A leucine on a helix, with phenylalanines, lysines and an arginine for company, marked the site that a nanobody covered on a DUF1987 domain-containing protein from the Bacteroidota/Chlorobiota group. Every structure and binding outcome here was computed, and none was measured.

Target sequence: MSEDLKIDGTEDSPTIELNAERGEIVISGRSLPEDAFSFYAPVMNWISSYISSPKSESVFIFKLEYFNTASAKQIFKIVGMANDLSKTHKVSVKWYYDEGDRDMLSSGERFSKLTNLPFEYIQN

Starting nanobody, numbered sequentially along its chain: QVQLQESGGGLVQAGGSLRLSCAASGNTDDTDFIGWYRQAPGKEREFVAAISGSGGTNYADSVKGRFTISRDNAKNTVYLQMNSLKPEDTAVYYCASLITDYWGQGTQVTVSS

Computed backbone of the complex, before any changes:
């Protein structure tokens, strides 16, 4: 049984809210950590543990205002884990973007092409 | 930054096979998510197949069962095995790093009827 994980965001790092009981993985804010691998490592560990005994339905929620290239690699690893889980359980992605932010919308569309996940694109 | 180079294109008769290669050099940390796209003359570039660093794959409906994407991480190379080729598969094929939006220069595949 996975414990919940919450990391409070900063101006340059996102808020992380991981809830095992609800099957809810939320990443929000801005992602510019100096060491993206180290910042996301506890998130990766949590998700790996959650996937070993997951809820029947899981939702991955990305409410990102911005992310740099190093963060993009970590975010897509998370999307990959969601995609693997979706082979045996119901998984969906909610991808938020601001009105007029074609780069953020386009990023979600590119990431969805690497998966069989249902992406819902939600305009803020 | 990563550099991507496609090879293996050519002319083949319908029903034949080709294997495309996408060799990565430079900053190969950016090769965790590689996709193949194609563009026929006068048409928009369209998705073909993708592979993740963990080996997960996805395919466009038009190529499922005929094309196989794979990777050899020791060689930093992604492959597209194309079987049962049809004239409508004729296109320039591009590989791309989908995280960083870097693209190769493309390789021509021509399938004659």
């Amino acid at each position: 049984m996975s414990e919940d994980l919450k990391i409070d965001g900063t101006e340059d790092s996102p808020t992380i809210e991981l809830n095992a009981e609800r099957g809810e993985i939320v990443i929000s804010g801005r992602s510019l950590p100096e060491d993206a691998f180290s910042f996301y490592a506890p998130v990766m560990n949590w998700i790996s543990s959650y996937i070993s005994s997951p809820k029947s339905e899981s939702v991955f929620i990305f409410k990102l205002e911005y992310f740099n290239t190093a963060s993009a690699k970590q975010i897509f690893k998370i999307v990959g884990m969601a995609n693997d889980l979706s082979k045996t359980h119901k998984v969906s992605v909610k991808w938020y973007y601001d009105e007029g932010d074609r780069d953020m919308l386009s990023s979600g569309e590119r990431f969805s092409k690497l998966t069989n996940l249902p992406f819902e694109y939600i305009q803020n | 930054q990563v550099q991507l180079q496609e090879s293996g294109g050519g002319l083949v008769q319908a029903g034949g096979s080709l294997r495309l290669s996408c060799a990565a050099s430079g900053n190969t940390d950016d090769t965790d998510f590689i996709g193949w796209y194609r563009q026929a003359p006068g048409k928009e570039r369209e998705f073909v197949a993708a592979i993740s660093g963990s080996g997960g794959t996805n395919y466009a409906d038009s190529v499922k069962g005929r094309f196989t994407i794979s990777r050899d991480n020791a060689k930093n190379t992604v492959y597209l095995q194309m079987n049962s080729l049809k004239p409508e598969d004729t296109a320039v094929y591009y590989c791309a790093s989908l995280i960083t939006d870097y693209w190769g220069q493309g390789t021509q595949v021509t399938v004659s009827s």

That leucine, target L114, lay against binder F33, A50, N58 and L98. Binder N58 hydrogen-bonded to the backbone of target K113 and T115, while the backbones of binder D29 and L98 bonded to target K73 and R110, respectively. Binder F33 and I99 met target F76, and framework F47 leaned on target K113. Each step made replacements in the template, the best binder so far.

Step 1 made G53->L in CDR2, where glycine had no lasting contact with the target. The predicted outcome was a gain in binding. Leucine made no lasting contact either, so the contacts did not explain the result. L53 entered the template.

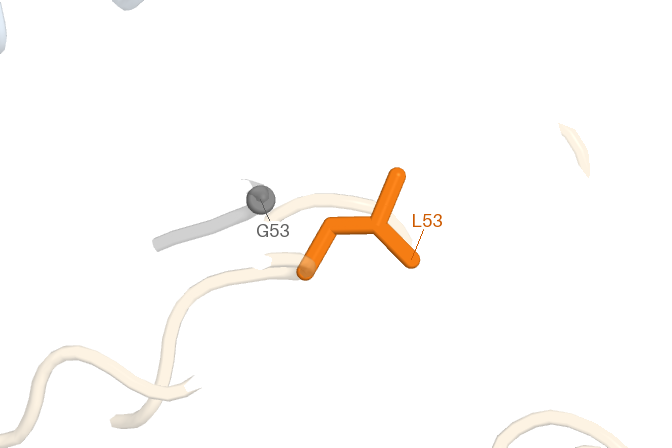
G53->L is shown with the old residue gray and the new orange; target residues, otherwise blue, are too distant to appear. Dashes in these pictures mark polar contacts in a single prediction; some don't hold up in repeat predictions, and the text doesn't count them.

Step 2 combined S52->K/I99->F. S52 in CDR2 had grazed target L114, and I99 in CDR3 had rested on target K73 and F76. Binding was expected to be far weaker than the template's. No reliable pose emerged, and this step could not apportion blame. Neither replacement was kept.

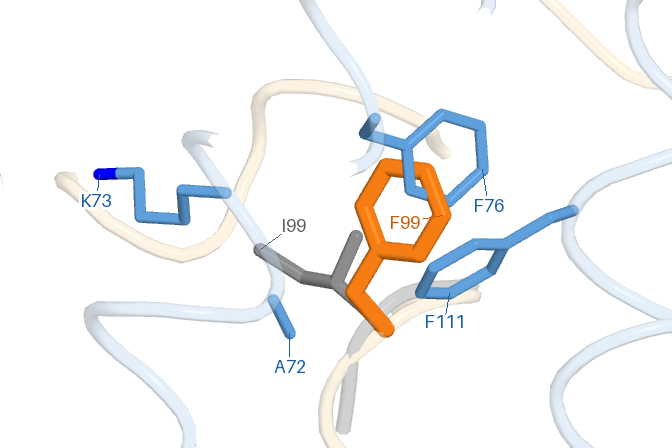
I99->F is overlaid on the earlier pose beside target A72, K73, F76 and F111.

Step 3 made D30->T/D101->G. D30 in CDR1 had brushed target T69 and K73, while D101 in CDR3 had no persistent contact. The pair was predicted to make a tighter binder. T30 brushed only T69, and G101 lightly met target R110. Shedding poorly paired charges may have helped, though neither replacement was isolated. Both were carried forward.

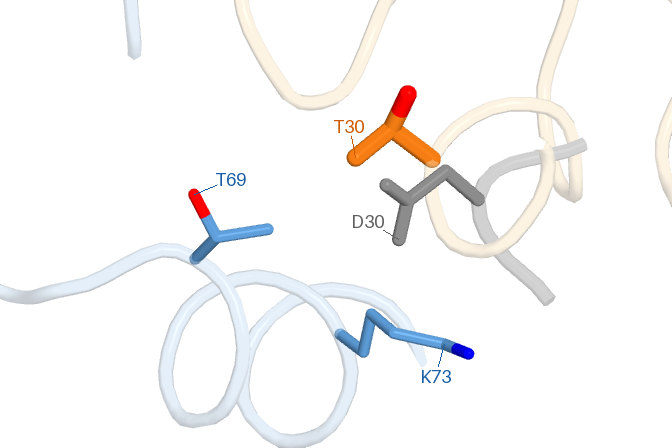
D30->T is shown with target T69 and K73.

Step 4 introduced G56->Y/N58->A in CDR2. G56 had skimmed target L114; N58 had lain against it while bonding to the neighboring backbone. The computed verdict was impairment. Y56 settled against L114, but A58 only grazed target K113 and L114. The missing hydrogen bonds plausibly outweighed the added packing, and the template stood.

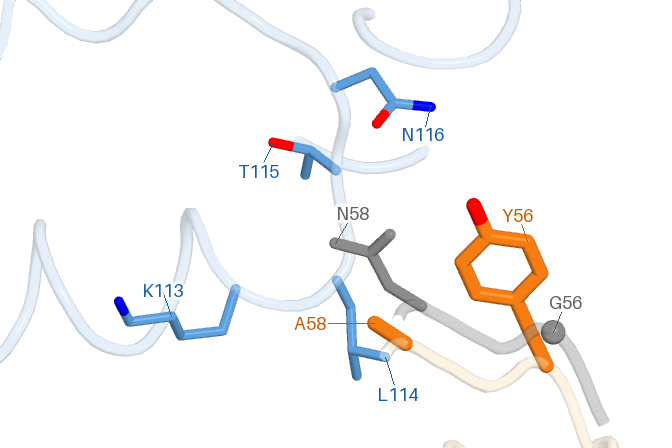
G56->Y/N58->A is shown with target K113, L114, T115 and N116.

Step 5 tried G101->H, where glycine had just reached target R110. The modelled outcome was a loss of binding, so glycine stayed. Histidine both packed against R110 and hydrogen-bonded to it, but those contacts may not have repaid the cost of fitting in a side chain.

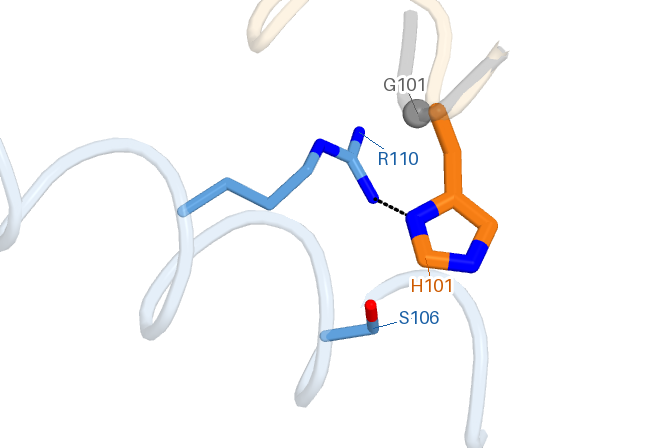
G101->H is shown with target S106 and R110.

Step 6 made G101->Y at the same glycine beside target R110. Expected binding was far weaker than the template's. Tyrosine lay against the arginine without a hydrogen bond. Together with histidine, it suggested that this position needed glycine's smallness or backbone freedom, and G101 remained.

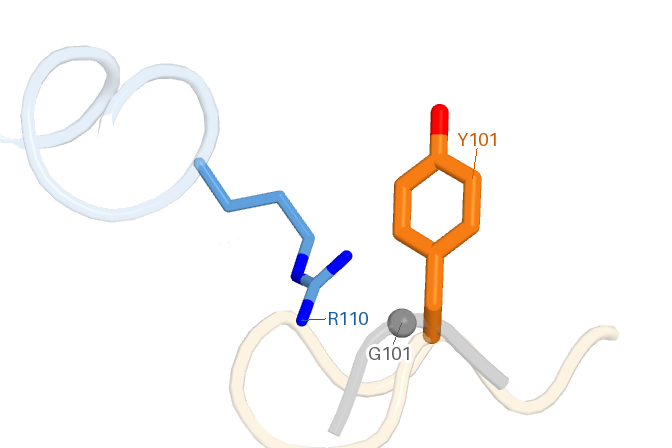
G101->Y is shown beside target R110.

Step 7, N58->M, replaced the amide bonded to the backbone of target K113 and T115. It was predicted to make a much looser binder and was dropped. The variant could not be placed confidently. Methionine offers a greasy chain without a hydrogen-bond donor, probably a poor match for exposed backbone.

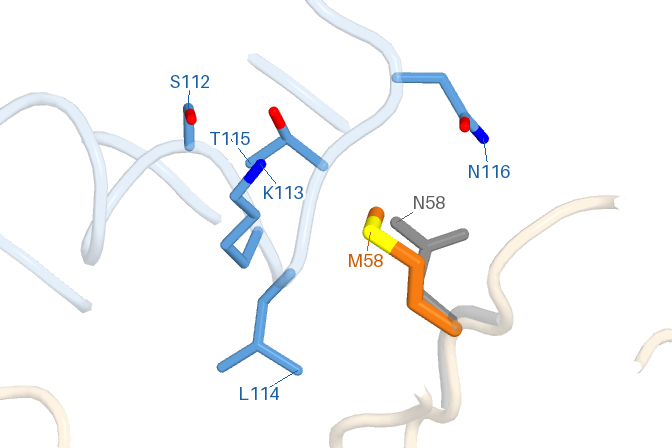
N58->M is overlaid on the earlier pose near target K113, L114 and T115.

Step 8 made L98->V in CDR3. Leucine had nestled against target F76, R110 and L114. The computed verdict was severe impairment, and L98 stayed. Valine kept the backbone bond to R110 but no longer reached F76. Binder I99 gained target A72, while binder N58 lost its bond to target T115, suggesting that the shorter side chain shifted the interface.

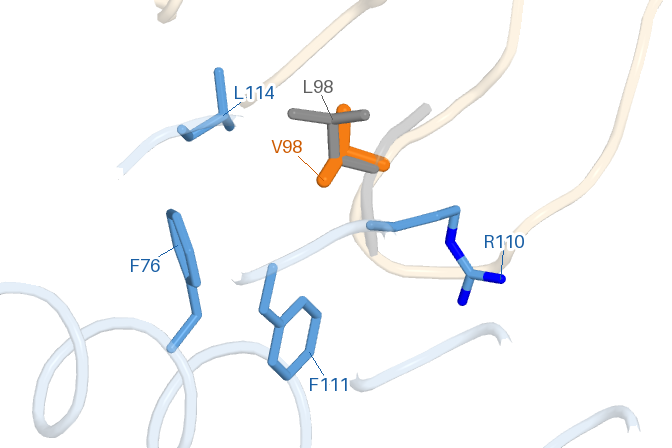
L98->V is shown among target F76, R110, F111 and L114.

Step 9 tried I99->Y. Isoleucine had rested on target K73 and F76, its backbone bonded to target R110. The predicted outcome was a large loss of binding. No dependable pose remained, perhaps because the rigid ring was too bulky here. The template kept I99.

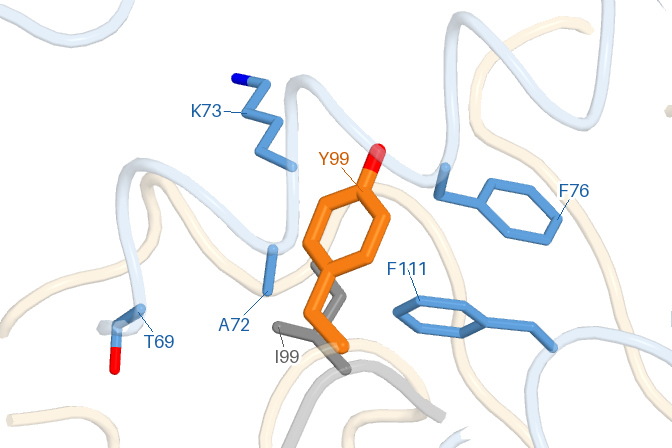
I99->Y is shown with target T69, A72, K73, F76 and F111.

Step 10 made N58->I, replacing the asparagine that touched target L114 and bonded to the backbone on either side. Binding was expected to fall far below the template's, and the replacement was discarded. The pose was uncertain, but as with methionine, a nonpolar side chain apparently could not stand in for the amide.

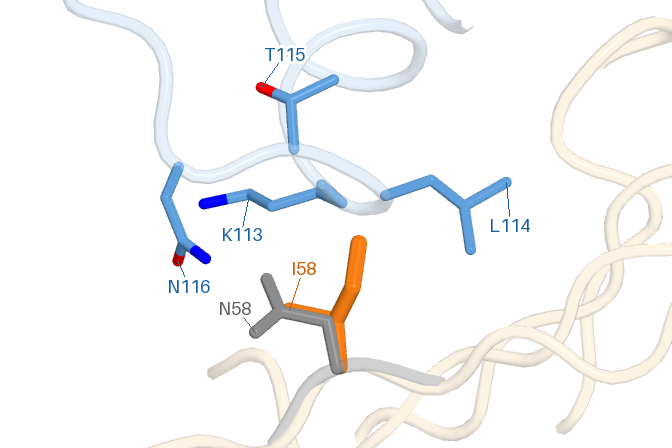
N58->I is overlaid on the earlier pose near target K113, L114 and T115.

Step 11 tested I99->F alone, at the contact with target K73 and F76. It was modelled as a much looser binder and set aside. Again no trustworthy pose appeared, consistent with crowding by a ring. This replacement alone could therefore have accounted for step 2.

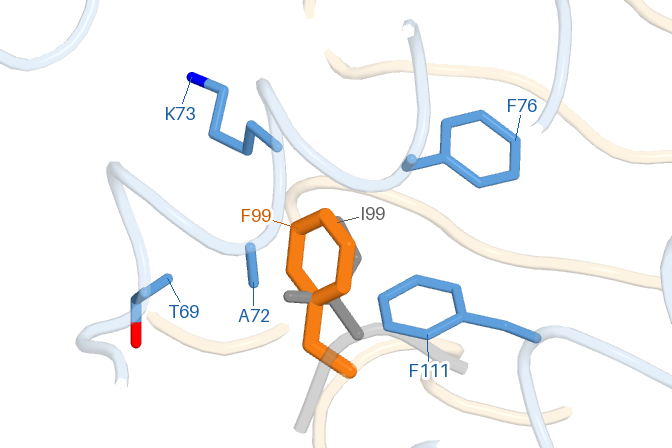
I99->F is shown with target T69, A72, K73, F76 and F111.

Step 12, L98->I, put an isomer in place of the leucine touching target F76, R110 and L114. The computed verdict was heavy impairment. Isoleucine retained R110 but traded F76 and L114 for target F111, and binder N58 again lost its bond to target T115. Like valine, isoleucine branches next to the backbone, so shape probably mattered more than size. Leucine was retained.

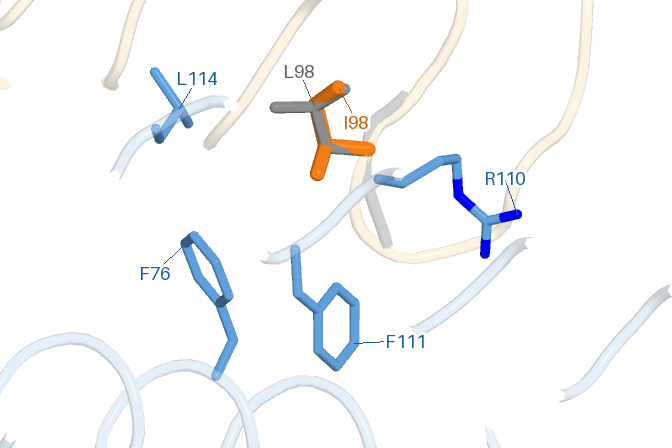
L98->I is shown among target F76, R110, F111 and L114.

Step 13 combined I51->Y/N58->Y in CDR2. I51 had grazed target L114, and N58 had held the adjacent backbone. The predicted outcome was a large loss of binding, and neither was kept. The variant had no reliable pose. Losing the amide was a plausible cause, although the effect of Y51 remained unknown.

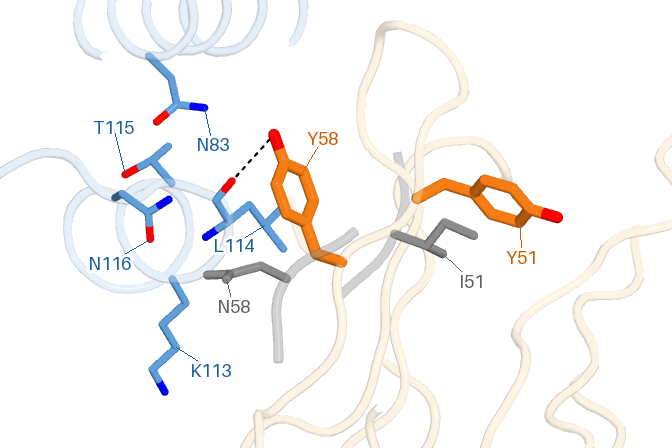
I51->Y/N58->Y is shown with target N83, K113, L114 and T115.

Step 14, F33->G, removed a CDR1 ring that had pressed on target F76 and L114. Binding was expected to be far stronger than the template's. Glycine only brushed L114, but binder I99 gained packing against target A72. The ring may have propped the surfaces apart, keeping CDR3 from seating fully. G33 joined the template.

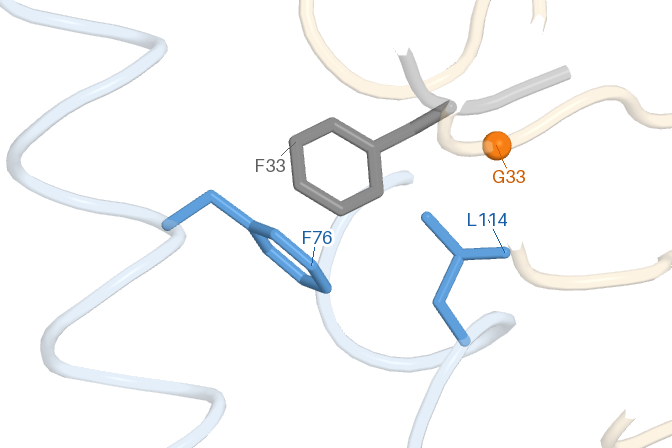
F33->G is shown with target F76 and L114.

Step 15 made I34->M/I99->E. I34 in CDR1 had skimmed target L114, while I99 now lay against target A72, K73, F76 and F111. The binder was predicted to be neither tighter nor looser, and the template stood. M34 had no lasting contact, and binder L98 lost its packing on target R110. E99 kept F76 and made a backbone bond to R110, so a flexible chain perhaps fitted where rings had not.

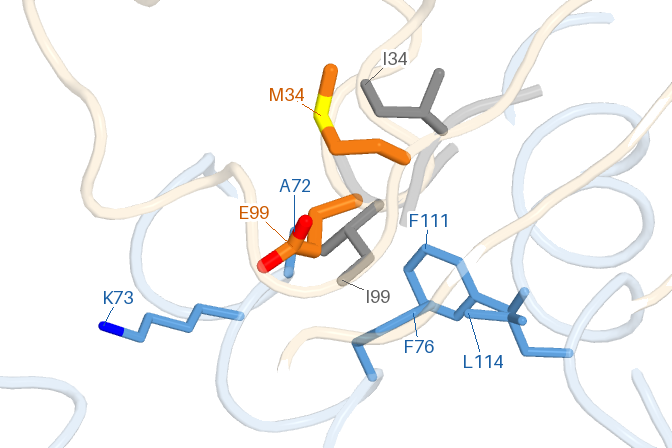
I34->M/I99->E is shown with target A72, K73, F76, F111 and L114.

Step 16 tried S52->Y at the serine lightly touching target L114. The computed verdict was severe impairment, so serine stayed. Tyrosine packed against L114, which did not itself explain the loss; its bulk may have hindered a close approach.

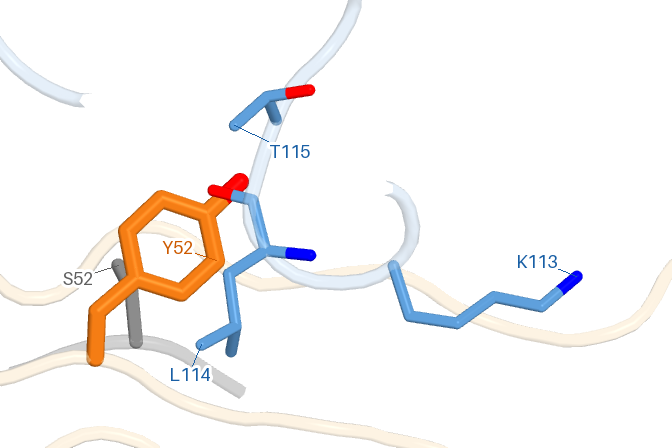
S52->Y is shown with target K113, L114 and T115.

Step 17 made G56->S, at a glycine that by now had no persistent target contact. The modelled outcome was no real change in binding. Serine also stayed clear, presumably why it mattered little, and it was not adopted.

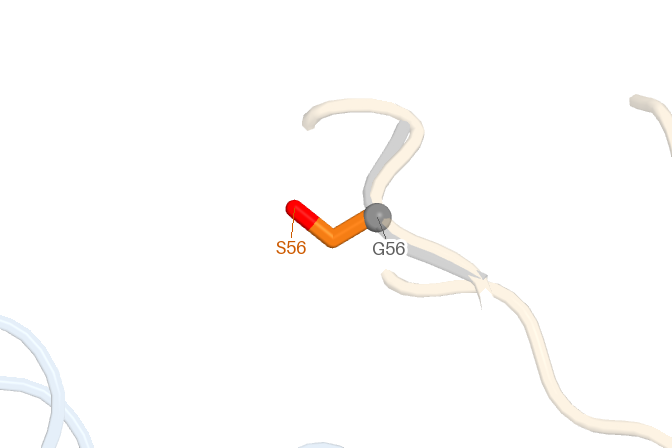
G56->S is shown with no target residue near enough to draw.

Step 18 combined I51->G/I99->F. I51 had brushed target L114, and I99 had rested on target A72, K73, F76 and F111. Expected binding was far weaker than the template's, and both were dropped. G51 still brushed L114, F99 met only F76 and L114, and binder S52 came against F76. The ring probably could not occupy isoleucine's seat, though G51 may have contributed.

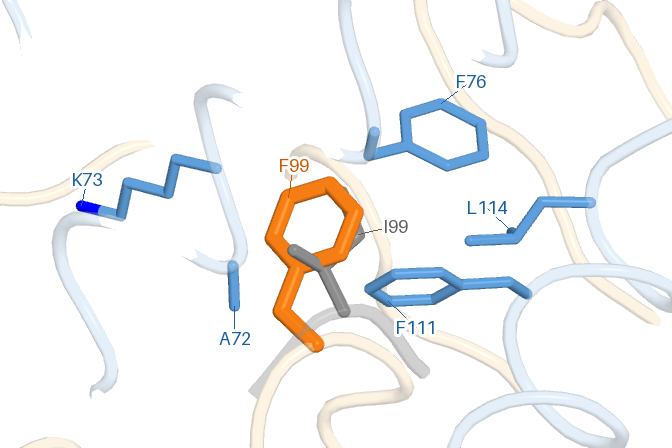
I99->F is shown with target A72, K73, F76, F111 and L114.

The best design carried D30->T/F33->G/G53->L/D101->G and was predicted to bind far better than the start, with a confidently modelled interface.

Final sequence: QVQLQESGGGLVQAGGSLRLSCAASGNTDTTDGIGWYRQAPGKEREFVAAISLSGGTNYADSVKGRFTISRDNAKNTVYLQMNSLKPEDTAVYYCASLITGYWGQGTQVTVSS

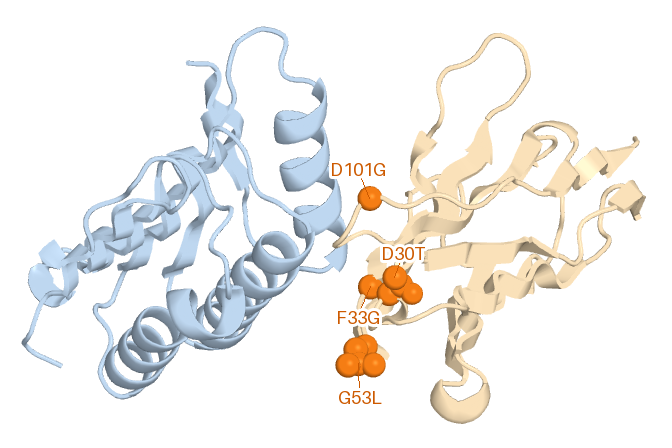
The final complex is shown with the target pale blue, the binder pale orange and the changed side chains as orange spheres.

The predictions favored an interface carried by binder N58, L98 and I99. Position 58 needed an amide to bond to the backbone of target K113, and position 98 needed leucine's shape against target R110 and L114. At 99, isoleucine suited target A72, K73, F76 and F111, although glutamate was tolerated alongside I34->M. Around this core, binder D29 formed a salt bridge with target K73, binder F47 and A50 rested on target K113, and binder T100 met target T69.

The predictions also favored small binder residues near the core, namely glycine at 33 and 101 and serine at 52, along with leucine at 53 for no evident reason. They disfavored rings at 33, 52, 99 and 101, beta-branching at 98 and nonpolar replacements at 58. A close fit appeared to count for more than added side-chain contact.